Shaping a minibinder against CutA

The target is the divalent-cation tolerance protein CutA from Candidatus Micrarchaeota: MIIVLTTYSNKKKAQGIAKEIIKQNLAACVNVIKIESSHYKWNGKFCETGEFLLVIKTANKNYKRLEKFIKKNHPYKMPEIIQLKVSGGFSAYLDWVDQAI

The starting design is a 69-residue minibinder: RPNEMTLAEIAAQGYRRVAEARAAGDAEEEADDREVLRLNMELSLAADGEDRELTPEERELAYRVIREV

The predicted pose of the binder on its target:
Amino acid sequence: MIIVLTTYSNKKKAQGIAKEIIKQNLAACVNVIKIESSHYKWNGKFCETGEFLLVIKTANKNYKRLEKFIKKNHPYKMPEIIQLKVSGGFSAYLDWVDQAI
Amino acid sequence: RPNEMTLAEIAAQGYRRVAEARAAGDAEEEADDREVLRLNMELSLAADGEDRELTPEERELAYRVIREV
Repeated sequence: MIIVLTTYSNKKKAQGIAKEIIKQNLAACVNVIKIESSHYKWNGKFCETGEFLLVIKTANKNYKRLEKFIKKNHPYKMPEIIQLKVSGGFSAYLDWVDQAI
Repeated sequence: RPNEMTLAEIAAQGYRRVAEARAAGDAEEEADDREVLRLNMELSLAADGEDRELTPEERELAYRVIREV
């Protein structure tokens, strides 16, 4: 399985995308987490914003479909979309994620 | 937010994707792009009043796009 991370500026948009990802069988589970503050530079200027993180648990085979869906639905010009390979875990849970979709 | 597209930019991008899929003869991609554009407008309306209120022009744009796709 993999974990895919992406961020949204708005809670209702983040929740709506999370629901749609599940509805389209692009992931077994999606968490929506409030980020108190994100700190970064944009065009040489310091920025501080609040955001919402999606933690998406899905099979390796779904990454390309999931990335395409997130890109099309994302309000950012350059969205964060990154994947993390899960090196191990409780086998029943890992199997459930890979088989649920 | 400096990274965030305006509602007009989101709609324009969505219409471009639909037109490109249609020109390519990809009916499945065209249908998917229409549904994605509808979803983007619906989520923008649902978010109205969260960080800021949509302008009347923005609300009308969203409703018009939903009707058209």

The site on the target includes helical stretches from Lys12 to Glu20 and Lys68 to Asn73, loops bearing Ser9, Asn10 and His74 to Met78, and strand residues such as Tyr40 and Trp42. All structures and outcomes here are model predictions, and experiments might disagree. Every replacement is made in the binder and judged against the baseline, the best design so far.

What does Ala46Thr do in the binder's second helix?

Prediction: Binding is essentially unchanged in the model. Alanine only grazes target Lys12, whereas threonine rests against it. Binder Leu39 also reaches target Phe69, and Ser44 hydrogen bonds to target Lys13, but these additions bring no clear benefit. Ala46 stays.

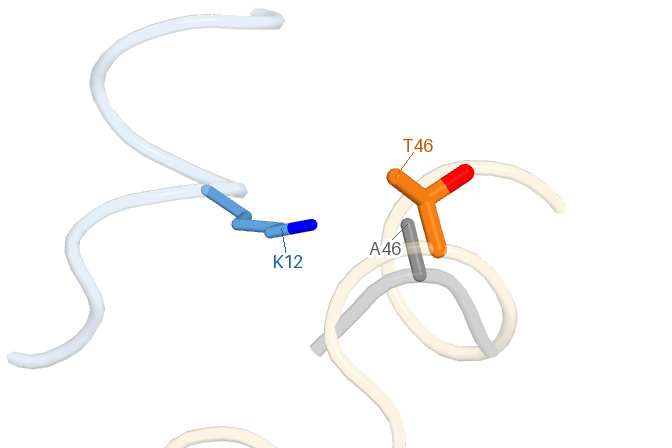
Ala46Thr beside target Lys12, with the old side chain gray, the new one orange and target residues blue. Dashes in these pictures mark polar contacts in a single prediction; only those that persist from model to model count as bonds in the text.

How does Leu43Val, a turn earlier in that helix, fare?

Prediction: Computed affinity falls. Leucine lies against target Gly16 and Ile17, and with valine the model cannot place the binder reliably. Glycine has no side chain, so the shorter valine probably cannot reach across the hollow it leaves. Leu43 stays.

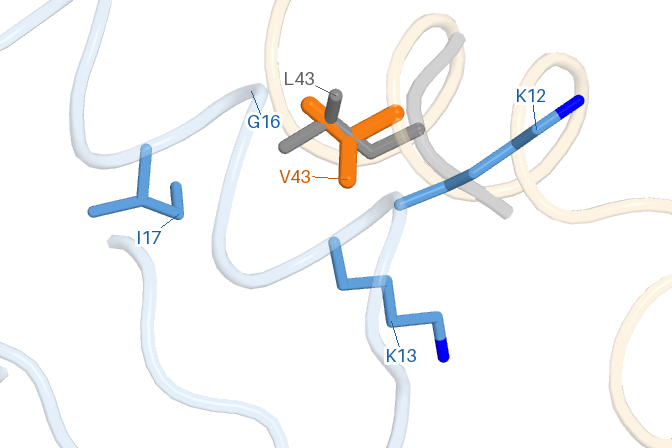
Leu43Val with target Lys12, Lys13, Gly16 and Ile17.

What follows from combining Arg1Thr, in the opening loop, with Asp33Tyr, in the second helix?

Prediction: The design is far less likely to bind, by the model. Arg1 hydrogen bonds to the backbone of target Ser9 and Gly50, and Asp33 forms a salt bridge with target Lys72. The variant has no dependable pose. Either lost interaction could be responsible, and both replacements are dropped.

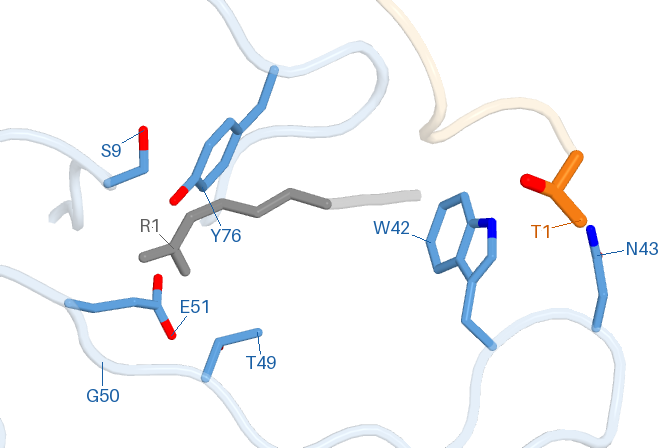
Arg1Thr, laid onto the baseline's pose, with target residues including Ser9, Thr49, Gly50 and Tyr76.

What about Asp32Gly, also in the second helix?

Prediction: The computed affinity holds about level. Asp32 only brushes target Lys72, and glycine makes no lasting contact. This aspartate appears to contribute little at this stage, but removing it gains nothing, so it remains.

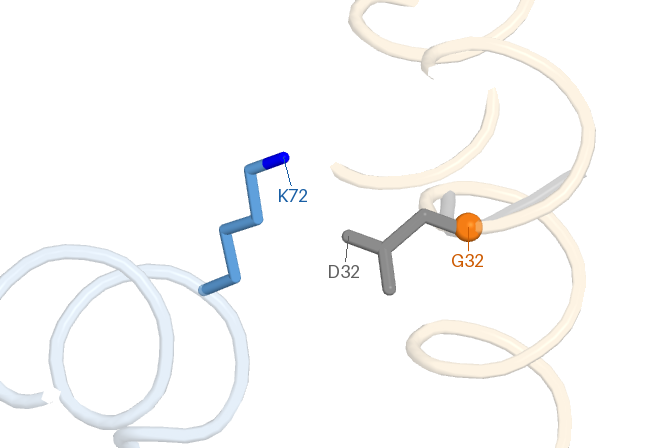
Asp32Gly near target Lys72.

Does Glu29Asp, which shortens an acidic side chain in the same helix, make a difference?

Prediction: Modelled affinity falls sharply. Glu29 forms salt bridges with target Lys68 and Lys72, while the aspartate variant cannot be positioned with confidence. Since the charge is the same, the likely explanation is reach: aspartate is one methylene shorter. Glu29 stays.

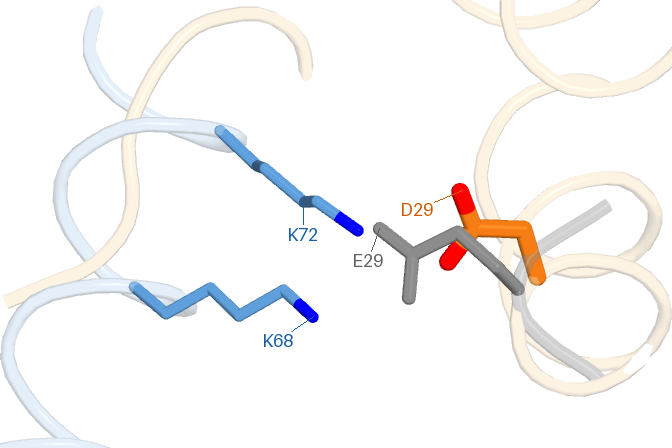
Glu29Asp, laid onto the baseline's pose, with target Lys68 and Lys72.

What happens with Val36Ser, midway along the second helix?

Prediction: Predicted binding is greatly improved. Valine presses against target Lys72 and Asn73, which serine only skims. Elsewhere, binder Leu39 settles against target Phe69 and Asn73, and Asp51 hydrogen bonds to target Asn10. A smaller, polar side chain may let the helix seat better on this polar patch. Ser36 enters the baseline.

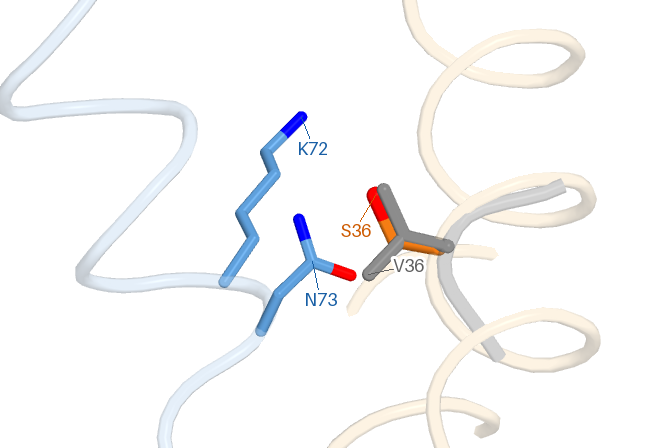
Val36Ser with target Lys72 and Asn73.

How does the model respond to Ser44Glu, farther along the helix?

Prediction: Computed affinity rises. Serine hardly reaches target Lys13, but the longer, negatively charged glutamate forms a salt bridge with it, a plausible source of the gain. Binder Ser36 also acquires a hydrogen bond to the backbone of target Lys72. Glu44 is carried forward.

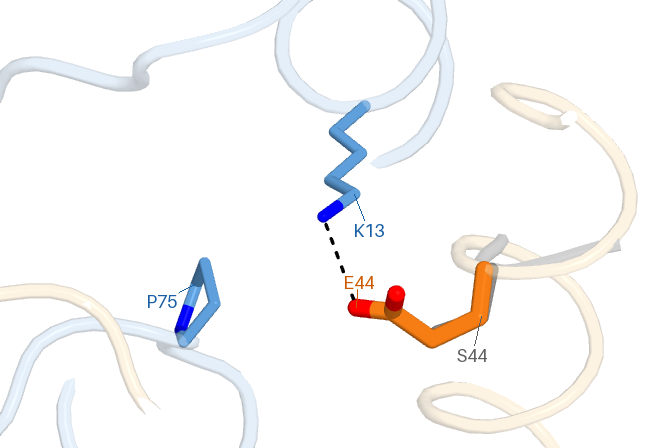
Ser44Glu with target Lys13 and Pro75.

What is the effect of Ala47Ser, near the end of the second helix?

Prediction: The design is about as likely to bind as before, by the model. Alanine touches target Asn10 and Lys13, and serine keeps only the Lys13 contact. Either small side chain seems acceptable, and Ala47 remains.

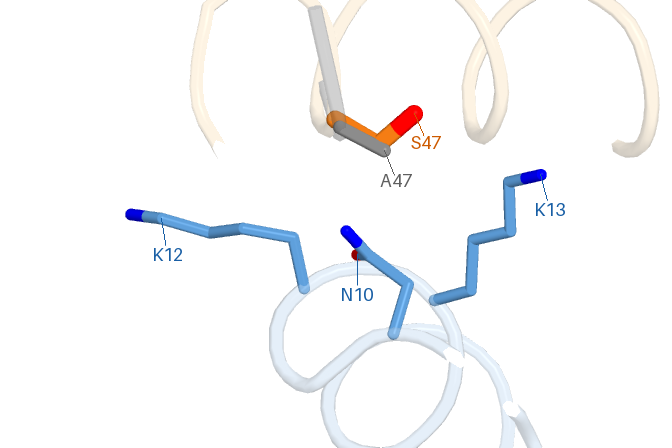
Ala47Ser with target Asn10, Lys12 and Lys13.

Suppose Arg17Glu, in the first helix, comes together with Leu43Glu, in the second?

Prediction: Predicted binding is severely reduced. Arg17 donates a hydrogen bond to the backbone of target Lys72, and Leu43 covers target Lys13, Gly16 and Ile17. The variant finds no convincing placement. Glutamate cannot donate that bond and is a poor match for a nonpolar patch, though this trial cannot separate the two effects. Neither replacement is kept.

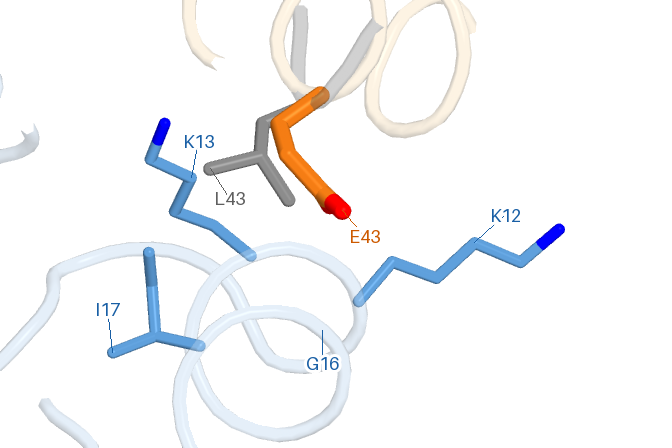
Leu43Glu with target Lys12, Lys13, Gly16 and Ile17.

And Asp33Glu together with Glu44Lys, both in the second helix?

Prediction: The modelled affinity drops steeply. Asp33 and Glu44 form salt bridges with target Lys72 and Lys13 respectively, and the variant's pose is uncertain. Lys44 would face a like charge, while the longer Glu33 might fit its partner less well. The blame cannot be divided, and the baseline stands.

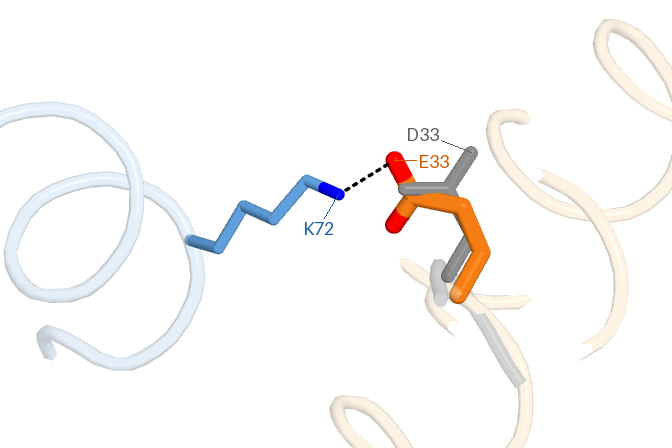
Asp33Glu beside target Lys72.

What does Glu9Asp do in the first helix?

Prediction: Predicted binding is much the same. Glu9 is only just within reach of target Lys77, and aspartate has no consistent contact. Binder Arg1 also loses its hydrogen bond to the backbone of target Ser9, at no evident cost. Position 9 seems peripheral, and Glu9 stays.

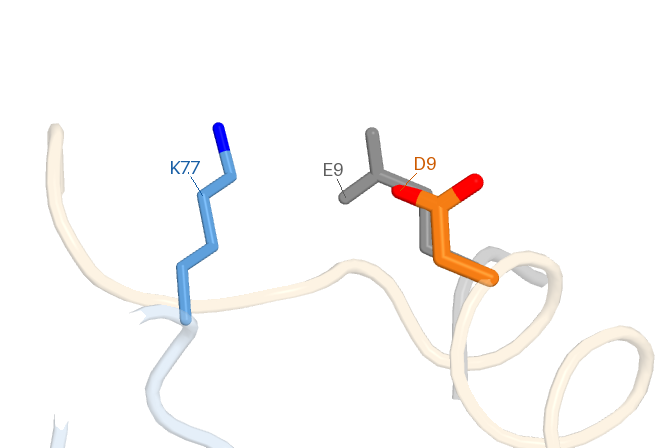
Glu9Asp near target Lys77.

How does Asp51Tyr fare in the loop after the second helix?

Prediction: The design is less likely to bind, by the model. Aspartate hydrogen bonds to target Asn10, whereas tyrosine merely leans on it. A compact acceptor apparently suits this polar neighbor better than a bulky ring, so Asp51 stays.

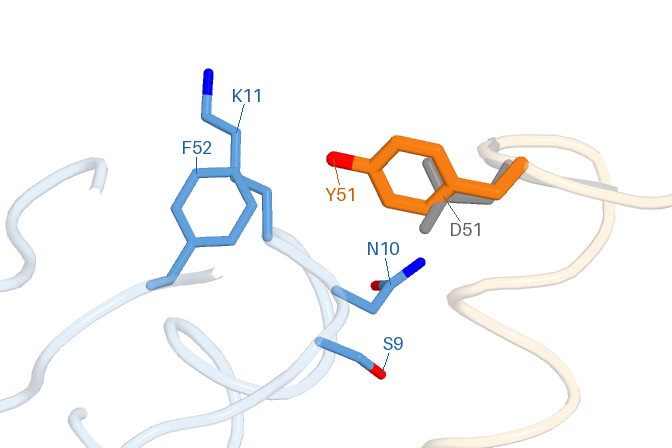
Asp51Tyr with target Ser9, Asn10, Lys11 and Phe52.

What comes of pairing Arg1Asn, at the start of the chain, with Leu39Phe, in the second helix?

Prediction: Modelled affinity rises. Arginine hydrogen bonds to target Thr49 and the backbone of Ser9 and Gly50; asparagine instead lies against target Tyr76 and hydrogen bonds to it. Leucine touches target Phe69 and Asn73, while the broader phenylalanine spans target Ile17, Glu20 and Asn73. Among other shifts, binder Asn3 gains contact with target Met78, and Glu4 leaves target Pro75. Either replacement could supply the benefit, and both join the baseline.

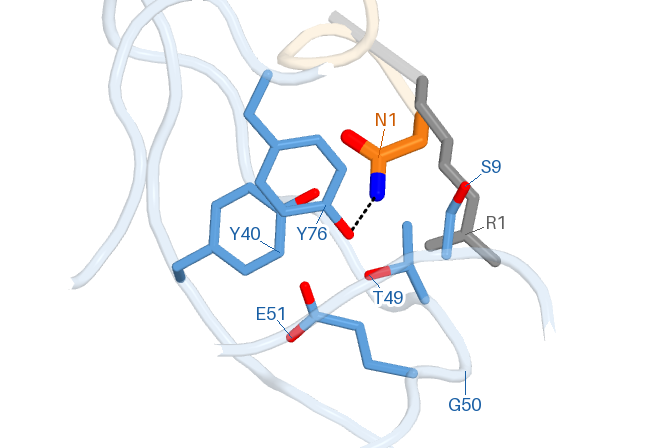
Arg1Asn with target residues including Ser9, Thr49, Gly50 and Tyr76.

What does Glu4His bring to the opening loop?

Prediction: Predicted binding is reduced. Glutamate hydrogen bonds to target Ser9, forms a salt bridge with Lys13 and touches Tyr76. Histidine hydrogen bonds to Lys13 and rests on Pro75 and Tyr76, but the Ser9 bond and the charge pairing disappear, as does binder Ser36's bond to the target backbone. A mostly neutral ring seems a weaker partner here than an acid. Glu4 stays.

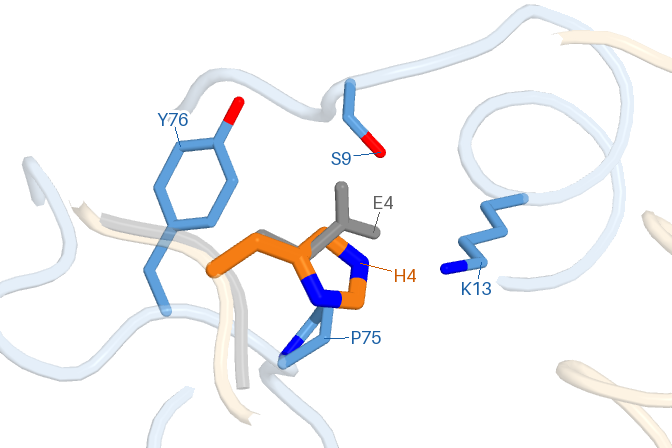
Glu4His with target Ser9, Lys13, Pro75 and Tyr76.

What happens when Glu50Arg reverses a charge in the loop after the second helix?

Prediction: The computed affinity goes down. Both side chains lie against target Lys12, but arginine brings its positive charge close to the lysine's. Repulsion is the likely cost, and Glu50 is retained.

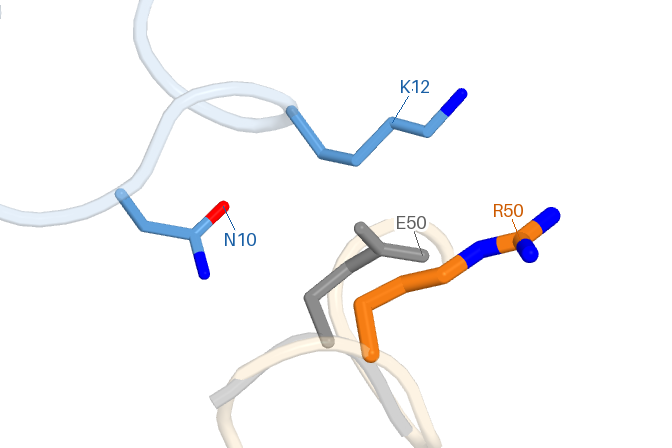
Glu50Arg with target Asn10 and Lys12.

How does Ser36Val behave in the present baseline?

Prediction: By the model, binding becomes less likely. Serine now hydrogen bonds to target Asn73 and the backbone of Lys72. Valine, lacking a hydroxyl, only sits against Lys72, and binder Asn40 loses its contact with target Asn73. This agrees with the earlier trial here and suggests that a small polar side chain fits best. Ser36 stays.

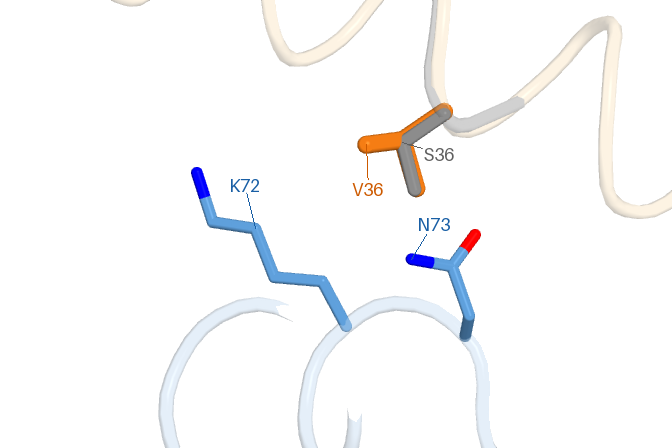
Ser36Val with target Lys72 and Asn73.

What about Phe39Lys, one turn farther along?

Prediction: Modelled affinity falls. Lysine forms a salt bridge with target Glu20 but gives up phenylalanine's contacts with Ile17 and Asn73. Binder Ser36 also loses its hydrogen bonds, and Leu43 slips off target Gly16. The new charge pair apparently cannot repay the lost packing and hydrogen bonding, so Phe39 stays.

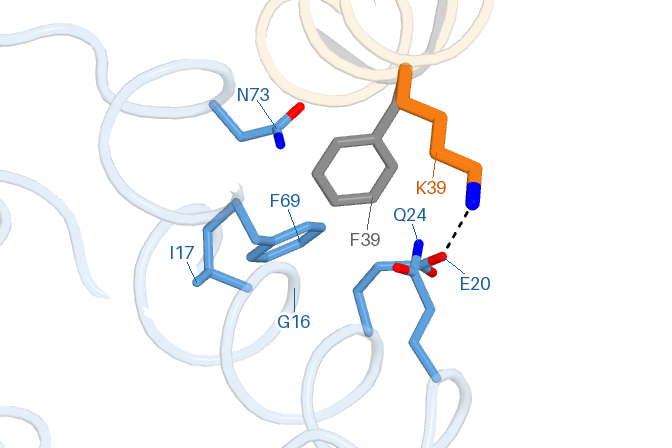
Phe39Lys with target residues including Ile17, Glu20, Phe69 and Asn73.

What does Asn3Trp do in the opening loop?

Prediction: Predicted binding is reduced. Asparagine nestles among target Trp42, Tyr76 and Met78, and its side chain hydrogen bonds to the backbone of Lys77 and Met78. Tryptophan touches target Tyr40, Trp42 and Tyr76 and keeps the main-chain bond to Lys77, but loses the side-chain bonds. Those probably matter more than added aromatic surface. Asn3 stays.

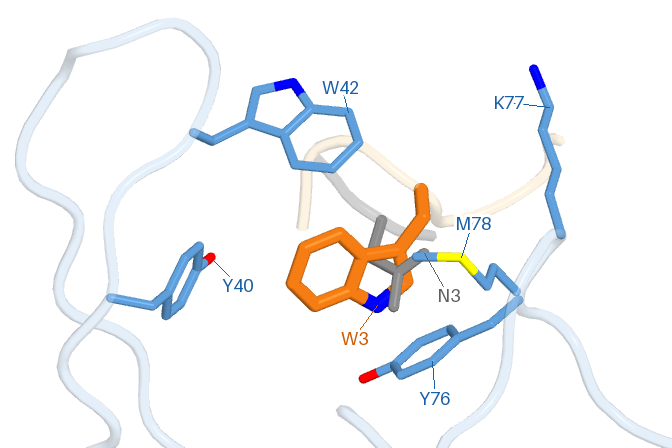
Asn3Trp with target Tyr40, Trp42, Tyr76, Lys77 and Met78.

How does Asn1Pro fare at the tip of that loop?

Prediction: Computed affinity declines. Proline touches target Ser9 and Tyr76, and binder Glu4 regains contact with target Pro75, but asparagine's hydrogen bond to Tyr76 is gone. Proline's ring has no polar group to replace it, which may explain the result. Asn1 stays.

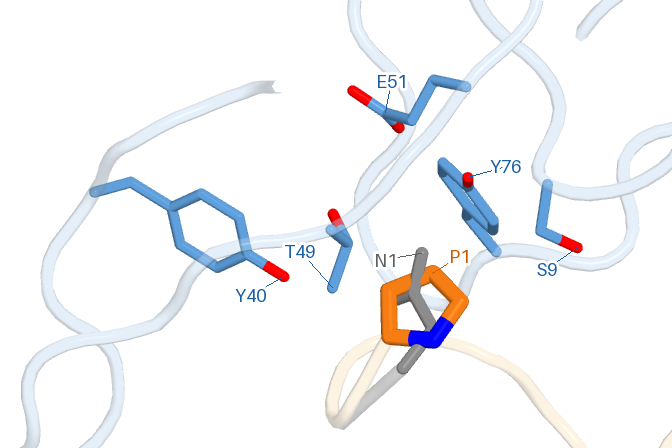
Asn1Pro with target residues including Ser9, Tyr40 and Tyr76.

The best design overall carries Arg1Asn, Val36Ser, Leu39Phe and Ser44Glu. Its interface is modelled with confidence, and it is predicted to be far more likely to bind than the starting design: NPNEMTLAEIAAQGYRRVAEARAAGDAEEEADDRESLRFNMELELAADGEDRELTPEERELAYRVIREV

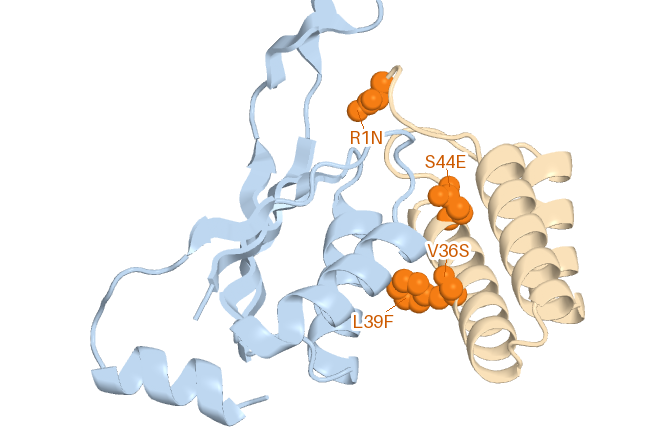
The final complex, with the target pale blue, the binder pale orange and side chains that differ from the start as orange spheres.

What, then, does this target want from a binder? The predictions favor acidic side chains facing its lysines: Glu29, with its full reach, for target Lys68 and Lys72, Glu4 and Glu44 for target Lys13, and Glu50 beside target Lys12. Binder Asp33 and, in the final model, Asp32 also pair with target Lys72, though Asp33 is never replaced alone and Asp32 seems dispensable earlier on.

They also favor compact hydrogen-bonding side chains: Ser36 at target Lys72 and Asn73, Asn3 at the backbone of target Lys77 and Met78, Asp51 at target Asn10, and Asn1, at least over proline, at target Tyr76. Binder Arg17, Asn40 and the main chain of Met5 add bonds to the target backbone, but their separate worth is untested. Around target Gly16 and Ile17, the model prefers sizeable nonpolar residues, Leu43 and Phe39.

Binder positions 9, 46 and 47 tolerate the modest changes tried. The predictions argue against shortening Glu29 or Leu43, placing positive charge beside target Lys12, exchanging Phe39's packing for a salt bridge, and giving up well-placed hydrogen bonds for bulk.